The target is the YfiR family protein from Methylomagnum ishizawai.

Target sequence: MIAMVLVLITYPVSAGSDISSEYKVKAAILVNLAKFTEWPRGILADSAPLTICLVGEPIMAALLTEVSGKTIYNHEIKVLALIAAADHGFGSCQVLFMGLPASAQAETLLNKIMDRPILTVSDIPGFARQGGMIELVRKDDHLGFDINLGKARKAGLMLRAQLLALAKIIE

Starting minibinder sequence: NEERKRELREFLFEMFDLFLDFINALMEKSGTSEEENKEFLEFAVKQMEYMTKEMQKKIDKIDKED

Folding the sequences together gives this model.
């Protein structure tokens, strides 16, 4: 009895960090998705920051901010945590991640963005069918990818063809 | 063809290189425990295994459909 209690107490009482493993992998994936996306000419000037905006996902925003000095093709990663009701700030985004807490606002945000050259990414179920570009789909022990390629093309974004090999294409 | 298969493999290695670099940076910055880092690495390894498997399926398909 006492030994079983000790095992339960010591086994993965990760003091608030077991959620962090998935968020860390999502953050790494988000940076990779940005690397393999090309924005229209004139949107991302030479040496300008690559701005990653997050709505409803403060944990990923904090994690990404901790490593914001890293670069992608000589663009320093810049991180903005935005509120879904904000009228400004979205125009500066190259990437916009919408977390599960923002699910009620996702359709409204996607309508505000329309065909602007912003890579929209979310783990909200149905996001890619709702007009988002990339949906991260939680499986048992990994994340899958659903990509609405038509939406990305309408926004003028070019996804690296080999990235599509890892994805389910939503039409 | 062999060039298309090479491009898929090179892309996977490029993606993993950035993925691992970012994962290492997160572990250094977060100040997490050894057990938390172990769980994180296990999840990350599973993610890479999945992506490798999916890419290999595409490579195998090139050989069989052409």
């Amino acid at each position: 009895m006492i030994a079983m209690v000790l095992v339960l107490i010591t086994y993965p009482v990760s003091a608030g960090s077991d959620i962090s493993s998935e968020y860390k992998v999502k953050a790494a994936i988000l940076v990779n998705l940005a690397k393999f996306t090309e924005w229209p000419r004139g949107i991302l000037a030479d040496s300008a920051p690559l701005t990653i905006c997050l709505v409803g996902e403060p944990i990923m925003a904090a994690l990404l901010t901790e490593v914001s000095g890293k670069t992608i093709y000589n663009h320093e990663i810049k991180v903005l945590a935005l509120i879904a009701a904000a009228d400004h700030g979205f125009g500066s985004c190259q990437v916009l991640f919408m977390g599960l807490p923002a699910s009620a606002q996702a359709e409204t945000l996607l309508n505000k963005i329309m065909d602007r050259p912003i890579l929209t990414v979310s783990d909200i179920p149905g996001f890619a069918r709702q007009g988002g570009m990339i949906e991260l789909v939680r499986k048992d022990d990994h994340l899958g990818f659903d990509i609405n390629l038509g939406k990305a093309r309408k926004a003028g974004l070019m996804l690296r063809a080999q990235l599509l090999a890892l994805a389910k294409i939503i039409e | 063809n062999e060039e298309r298969k090479r491009e898929l493999r090179e892309f996977l290695f490029e993606m993993f290189d950035l993925f691992l670099d970012f994962i290492n940076a997160l572990m250094e910055k977060s100040g997490t425990s050894e057990e938390e880092n172990k769980e994180f690495l296990e999840f990350a390894v599973k993610q890479m295994e999945y992506m490798t498997k999916e890419m290999q399926k595409k490579i195998d398909k090139i050989d069989k459909e052409d």

Every structure and binding outcome here comes from computation, and none has been measured.

Problem: The first step changes Leu18 to Ser and Asp21 to Tyr in the binder's first helix. What happens to predicted affinity?

Solution: It stays about the same, so the starting design is kept. Ser18 gives up leucine's contact with target Val31 but hydrogen bonds to target Asn32. Tyr21 rests against target Lys70 in place of a salt bridge. The gains may offset the losses.

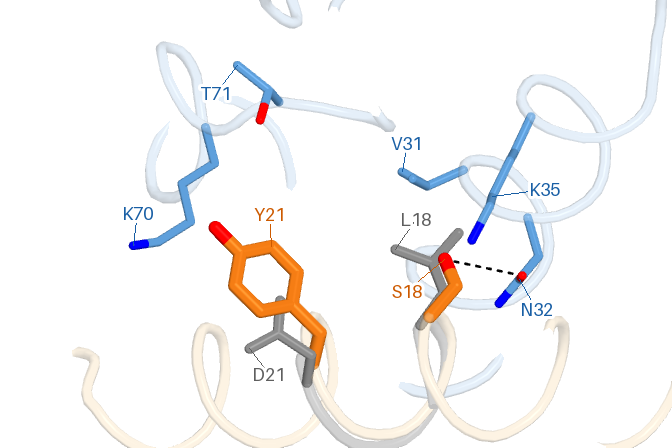
Leu18 to Ser and Asp21 to Tyr, with old side chains gray, new ones orange, and target residues including Val31, Asn32, Lys35 and Lys70 blue. Dashes in these pictures mark polar contacts in a single prediction; the text counts only contacts that most of the models share.

Problem: How does the binder fare with Phe40 to Arg and Gln47 to Ser in its second helix?

Solution: Predicted binding is far weaker, and no reliable complex emerges. Phe40 had touched target Ser21, Lys24 and Val25, while Gln47 hydrogen bonded to the backbone of target Leu143. Arginine may be repelled by that lysine, and serine may be too short for the bond.

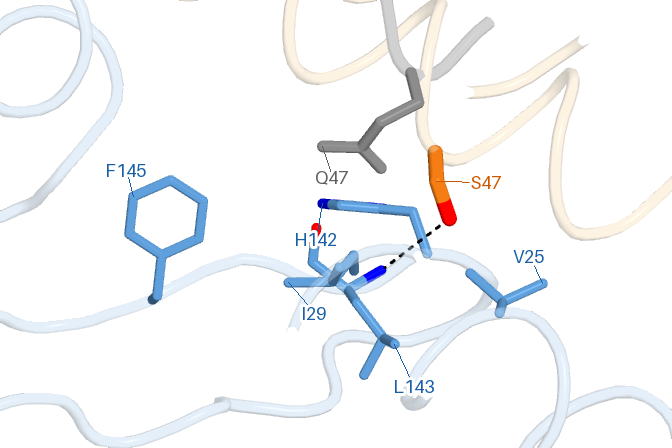
Gln47 to Ser, near target Val25, Ile29 and Leu143.

Problem: What follows from Leu26 to Asp in the first helix and Lys58 to Glu in the second?

Solution: Predicted affinity decreases. Asp26 forms a salt bridge with target Lys24 but gives up target Leu63 and Val67, and binder Phe22 loses some packing too. Glu58 still touches target Ala165. The new charge pair probably cannot repay the lost hydrophobic contact.

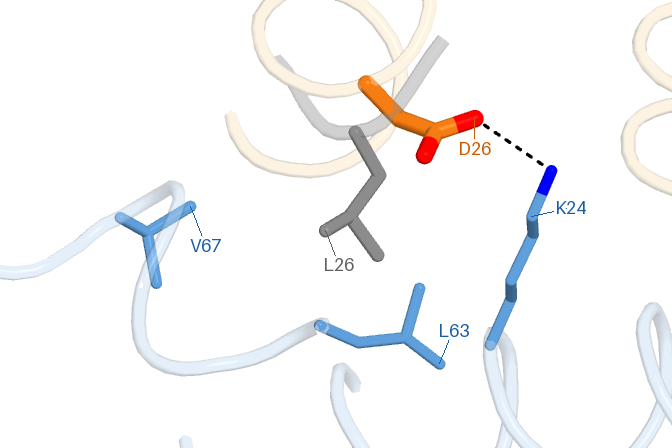
Leu26 to Asp, beside target Lys24, Leu63 and Val67.

Problem: This step edits a methionine in each binder helix, Met15 to Phe and Met51 to Ser. What is the result?

Solution: The calculation has no clear preference. Phe15 meets the same target residues as methionine: Asn32, Phe36 and Leu166. The small Ser51 loses target Phe145 and only grazes Leu166. Either both edits are tolerated or their effects cancel.

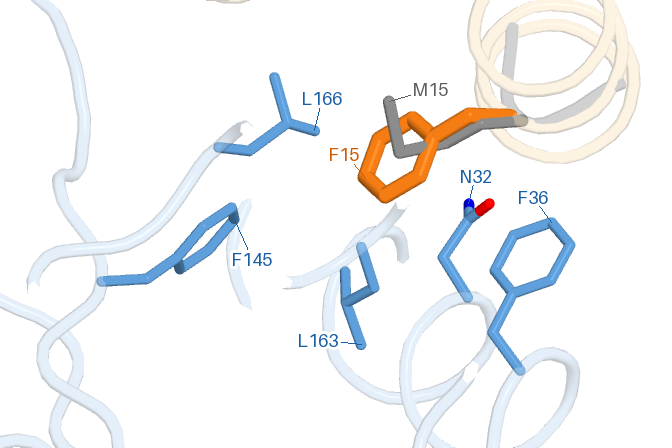
Met15 to Phe, with target Asn32, Phe36 and Leu166.

Problem: What do Glu36 to Lys and Glu39 to Asp do, early in the binder's second helix?

Solution: Predicted binding is essentially unchanged. Both glutamates lay at the fringe of the interface, as does Lys36. Asp39 sits near the like charge of target Asp18, perhaps at little cost because water screens charges at an edge.

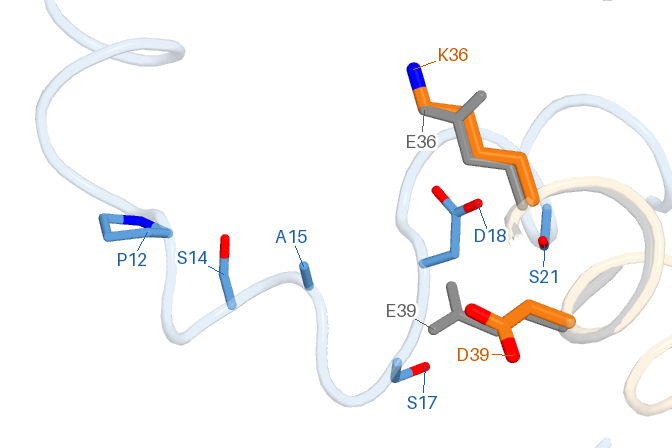
Glu36 to Lys and Glu39 to Asp, near target Ser17, Asp18 and Ser21.

Problem: Farther along that helix, how are Tyr50 to Glu and Met55 to Val received?

Solution: They are disfavored by the calculation. Glu50 keeps contact with target His142 but brings negative charge close to target Asp141. Met55 had lain against target Ala165 and Leu166, whereas the shorter valine scarcely reaches Leu166. Repulsion and lost packing could both contribute.

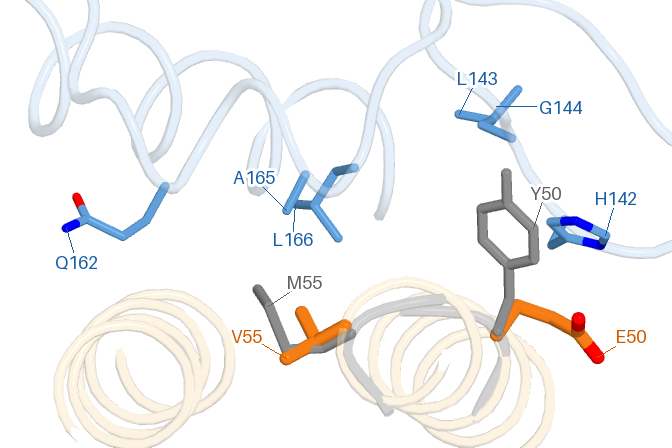
Tyr50 to Glu and Met55 to Val, with target His142, Ala165 and Leu166.

Problem: Suppose the first helix takes Met15 to Ile and Phe19 to Lys. What happens?

Solution: Predicted affinity decreases sharply, and the binder cannot be placed with confidence. Phe19 had covered target Val25 and Ala28, a nonpolar patch where burying lysine's charge is probably costly. Branched Ile15 may also fit poorly against target Phe36.

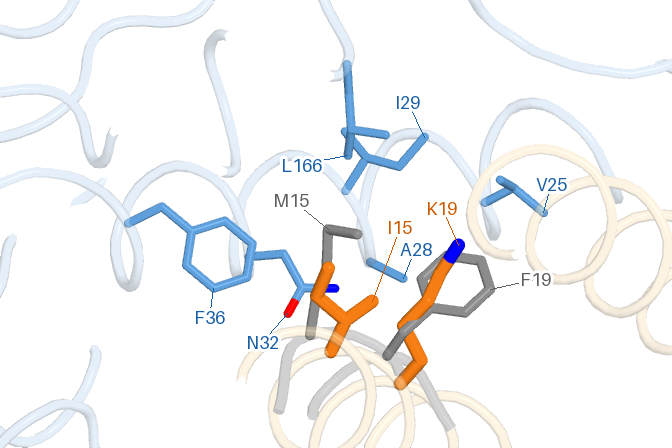
Met15 to Ile and Phe19 to Lys, with target Val25, Ala28, Asn32 and Phe36.

Problem: In the same helix, what comes of Glu14 to Gly and Phe19 to Tyr?

Solution: Predicted binding is weaker. Glycine removes the salt bridges to target Lys35 and Arg160, and it also tends to destabilize helices. Tyr19 retains target Ala28 but loses Val25, so its hydroxyl may be unwelcome on that patch.

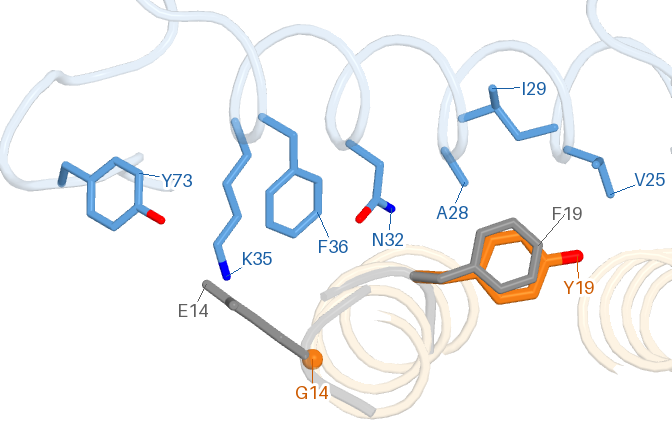
Glu14 to Gly and Phe19 to Tyr, near target Val25, Ala28, Lys35 and Phe36.

Problem: Late in the second helix, what is the effect of Glu54 to Tyr and Lys58 to Ser?

Solution: Predicted affinity holds roughly steady. Tyr54 lies along target Ala165, Leu166 and Ala167, and both new residues hydrogen bond to the target's backbone. Binder Glu14, Phe43 and Met51 shed contacts elsewhere, which may cancel the benefit.

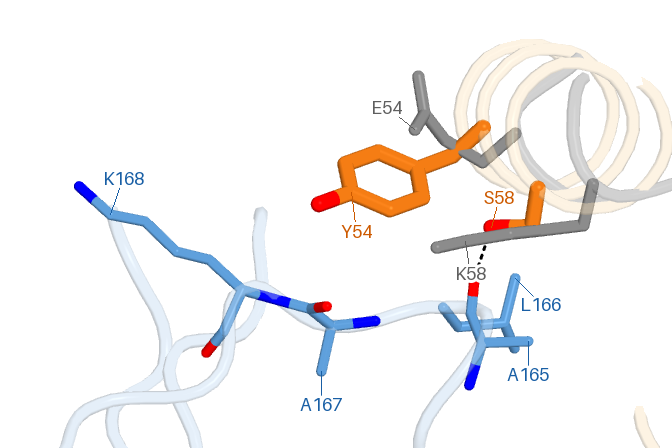
Glu54 to Tyr and Lys58 to Ser, beside target Ala165, Leu166 and Ala167.

Problem: How does the calculation judge Glu36 to Val and Lys46 to Ile, both in the second helix?

Solution: It disfavors them. Val36 remains peripheral, and Ile46 touches target Asp141 as lysine did, so the contacts offer no clear explanation. Removing a positive charge beside that aspartate is one possible cost.

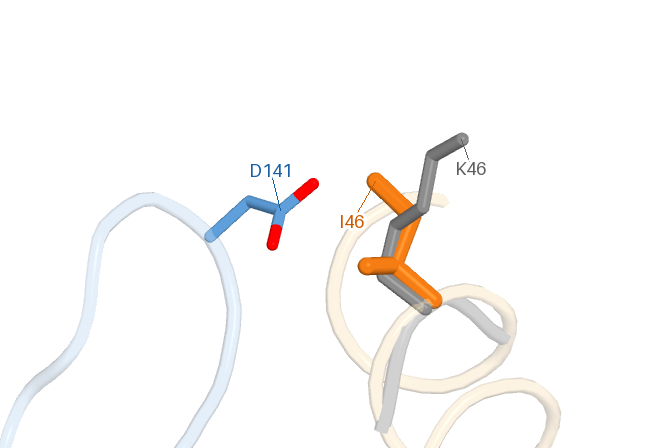
Lys46 to Ile, next to target Asp141.

Problem: Another step in the second helix combines Tyr50 to Leu with Met55 to Tyr. What results?

Solution: Predicted binding is much weaker, with no trustworthy arrangement of the two proteins. Leucine removes the ring that met target His142, and tyrosine may be too bulky for methionine's place against target Ala165 and Leu166. Neither edit can be blamed alone.

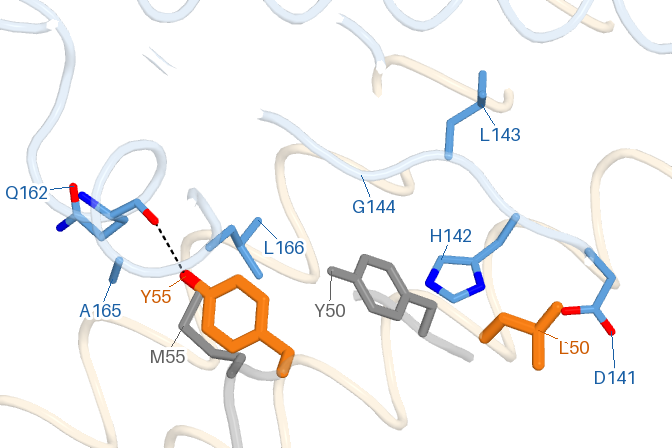
Tyr50 to Leu and Met55 to Tyr, with target His142, Ala165 and Leu166.

Problem: What about Phe43 to Tyr and Tyr50 to Val in that helix?

Solution: Predicted affinity hardly moves. Tyr43 keeps target Glu22 and Val25 while trading Arg138 for Ser21 and Asp141. Val50 still touches target His142, which suggests that binder position 50 does not require an aromatic ring.

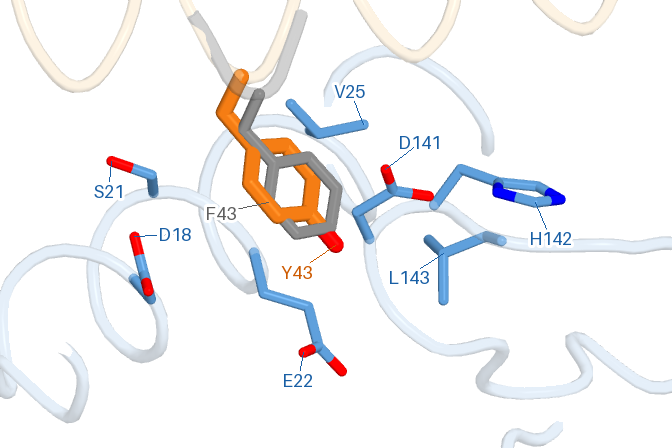
Phe43 to Tyr, among target Ser21, Glu22, Val25 and Asp141.

Problem: How does the binder respond to Asp21 to Lys in the first helix and Gln47 to Ile in the second?

Solution: The pair is strongly disfavored by the calculation, and the binding geometry becomes uncertain. Lys21 would put a like charge where aspartate paired with target Lys70. Isoleucine's side chain cannot hydrogen bond to target Leu143. Both steps replacing Gln47 fare very poorly, suggesting that it matters, though neither isolates it.

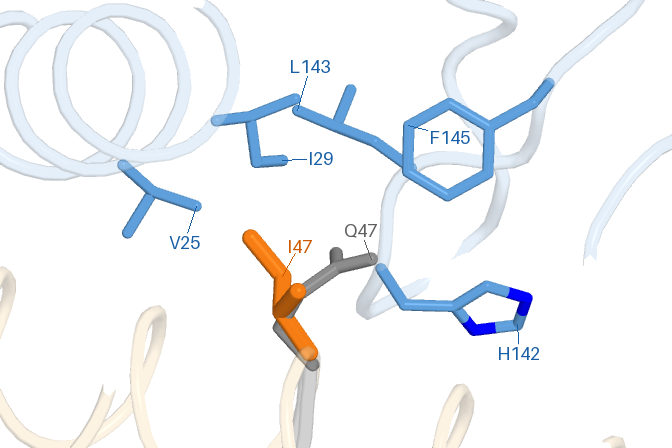
Gln47 to Ile, overlaid on the earlier design's pose, with target Val25, Ile29 and Leu143.

Problem: What happens with Phe22 to Leu in the first helix and Thr32 to Asp in the binder's connecting loop?

Solution: Predicted affinity increases, and this becomes the best design so far. Threonine had only brushed target Lys24, whereas Asp32 forms a salt bridge with it. Leu22 retains target Ala28, Val31, Val67 and Lys70 while releasing Ala27 and Leu64. The added charge pair is a plausible cause, though leucine may also fit more comfortably.

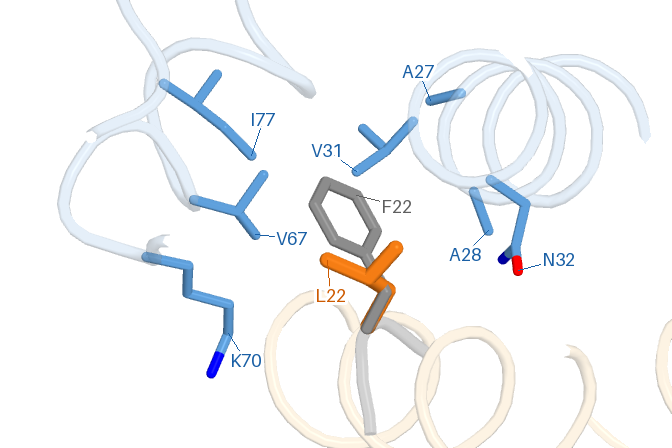
Phe22 to Leu, with target Ala28, Val31, Val67 and Lys70.

Problem: With Leu22 and Asp32 carried forward, what do Met15 to Phe and Leu26 to His do in the first helix?

Solution: Predicted binding is stronger, and both edits join the best design so far. Phe15 keeps target Phe36, leaves Leu166, and gains packing and a backbone hydrogen bond with target Asn32. His26 stays against target Lys24 and exchanges Leu63 and Val67 for a hydrogen bond to target Glu66. Together these gains seem to outweigh binder Glu14 losing its links to target Lys35 and Tyr73.

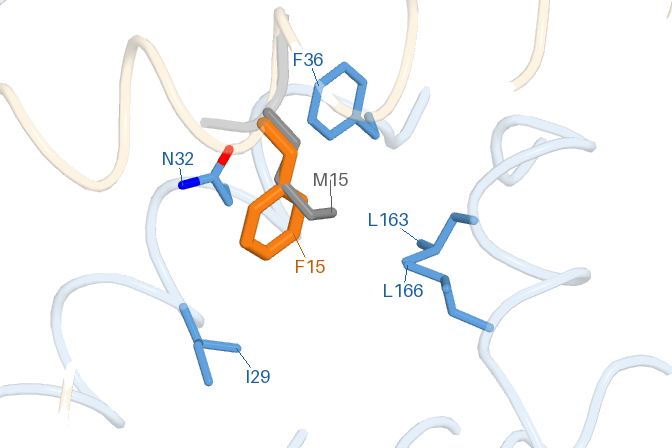
Met15 to Phe, near target Ile29, Asn32, Phe36 and Leu166.

Problem: From that design, what follows from His26 to Phe in the first helix and Phe40 to Asn in the second?

Solution: Predicted affinity is about level, so neither edit is kept. Phe26 loses the bond to target Glu66 but reaches the nonpolar Ala27, Ala28, Leu63 and Val67 of the target. Asn40 loses target Val25 but adds a hydrogen bond to Ser21. Polar and hydrophobic contacts appear to trade evenly.

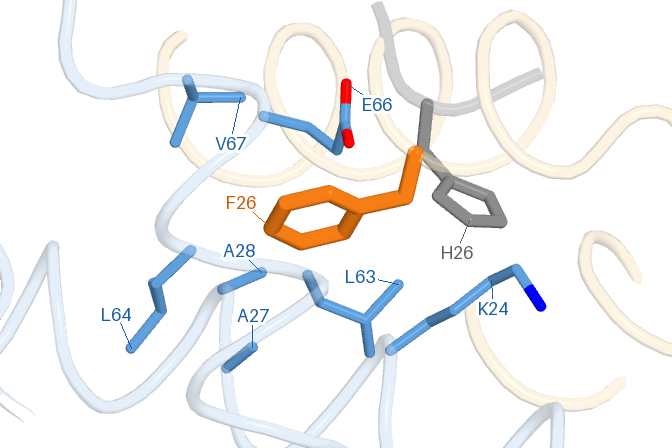
His26 to Phe, among target Lys24, Ala27, Leu63, Glu66 and Val67.

Problem: This step puts an isoleucine in each binder helix, Phe19 to Ile and Met51 to Ile. How does it fare?

Solution: There is a large decrease in predicted affinity. Ile19 touches target Ala28 but misses Val25, and binder Asp21 and Leu22 both disengage from target Lys70. Ile51 gains closer contact with target Leu166. Every step replacing Phe19 has been disfavored, so its ring may help seat the helix, although a second edit was always present.

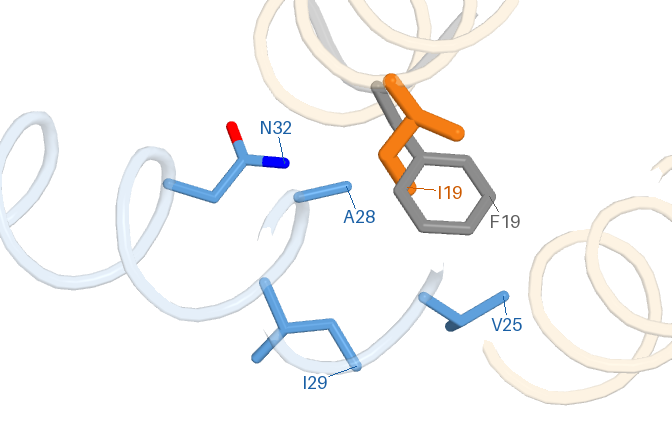
Phe19 to Ile, with target Val25, Ala28, Ile29 and Asn32.

Problem: What is the effect of adding hydroxyls to the first helix through Phe11 to Tyr and Phe15 to Tyr?

Solution: Predicted binding is weaker. Tyr11 loses target Phe36, Arg160 and Leu163, and binder Glu14 loses its salt bridge to Arg160. Tyr15 adds contacts with target Leu163 and Leu166, so the disruption around position 11 looks the likelier cause.

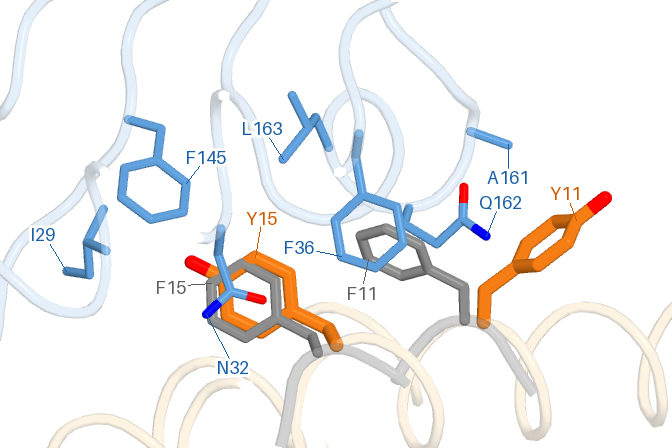
Phe11 to Tyr and Phe15 to Tyr, with target Asn32, Phe36, Gln162 and Leu163.

The best design overall carries Met15 to Phe, Phe22 to Leu, Leu26 to His and Thr32 to Asp. Its predicted binding is far stronger than that of the starting design, and its interface is modelled with confidence.

Final sequence: NEERKRELREFLFEFFDLFLDLINAHMEKSGDSEEENKEFLEFAVKQMEYMTKEMQKKIDKIDKED

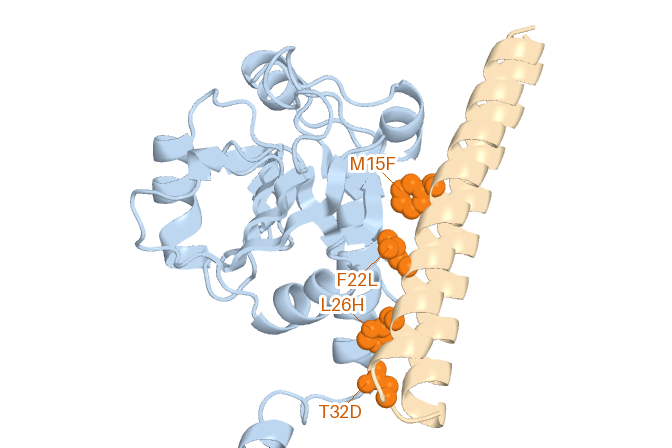
The whole final complex, with the target pale blue, the binder pale orange and the side chains that differ from the start as orange spheres.

Because the edits came in pairs, the preferences at single positions are inferences. On the binder's first helix, the predictions favor a hydrophobic face: Phe11 and Phe15 against target Phe36, Phe19 over target Val25 and Ala28, and Leu22 by target Val31 and Val67. Around it they favor acidic residues, with binder Glu14, Asp21 and Asp32 pairing with target Arg160, Lys70 and Lys24, respectively. Binder position 26 suits a histidine that bonds to target Glu66, though a nonpolar ring also appears workable.

On the second helix, the predictions favor keeping Gln47 for its bond to the backbone of target Leu143, Lys46 beside target Asp141, and flexible Met55 against target Leu166. Binder positions 18, 39, 43 and 54 seem more forgiving. The calculations argue against replacing Phe19 or Gln47, adding a hydroxyl at position 11, placing glycine at 14 or aspartate at 26, and bringing like charges up to target Lys24, Lys70 or Asp141.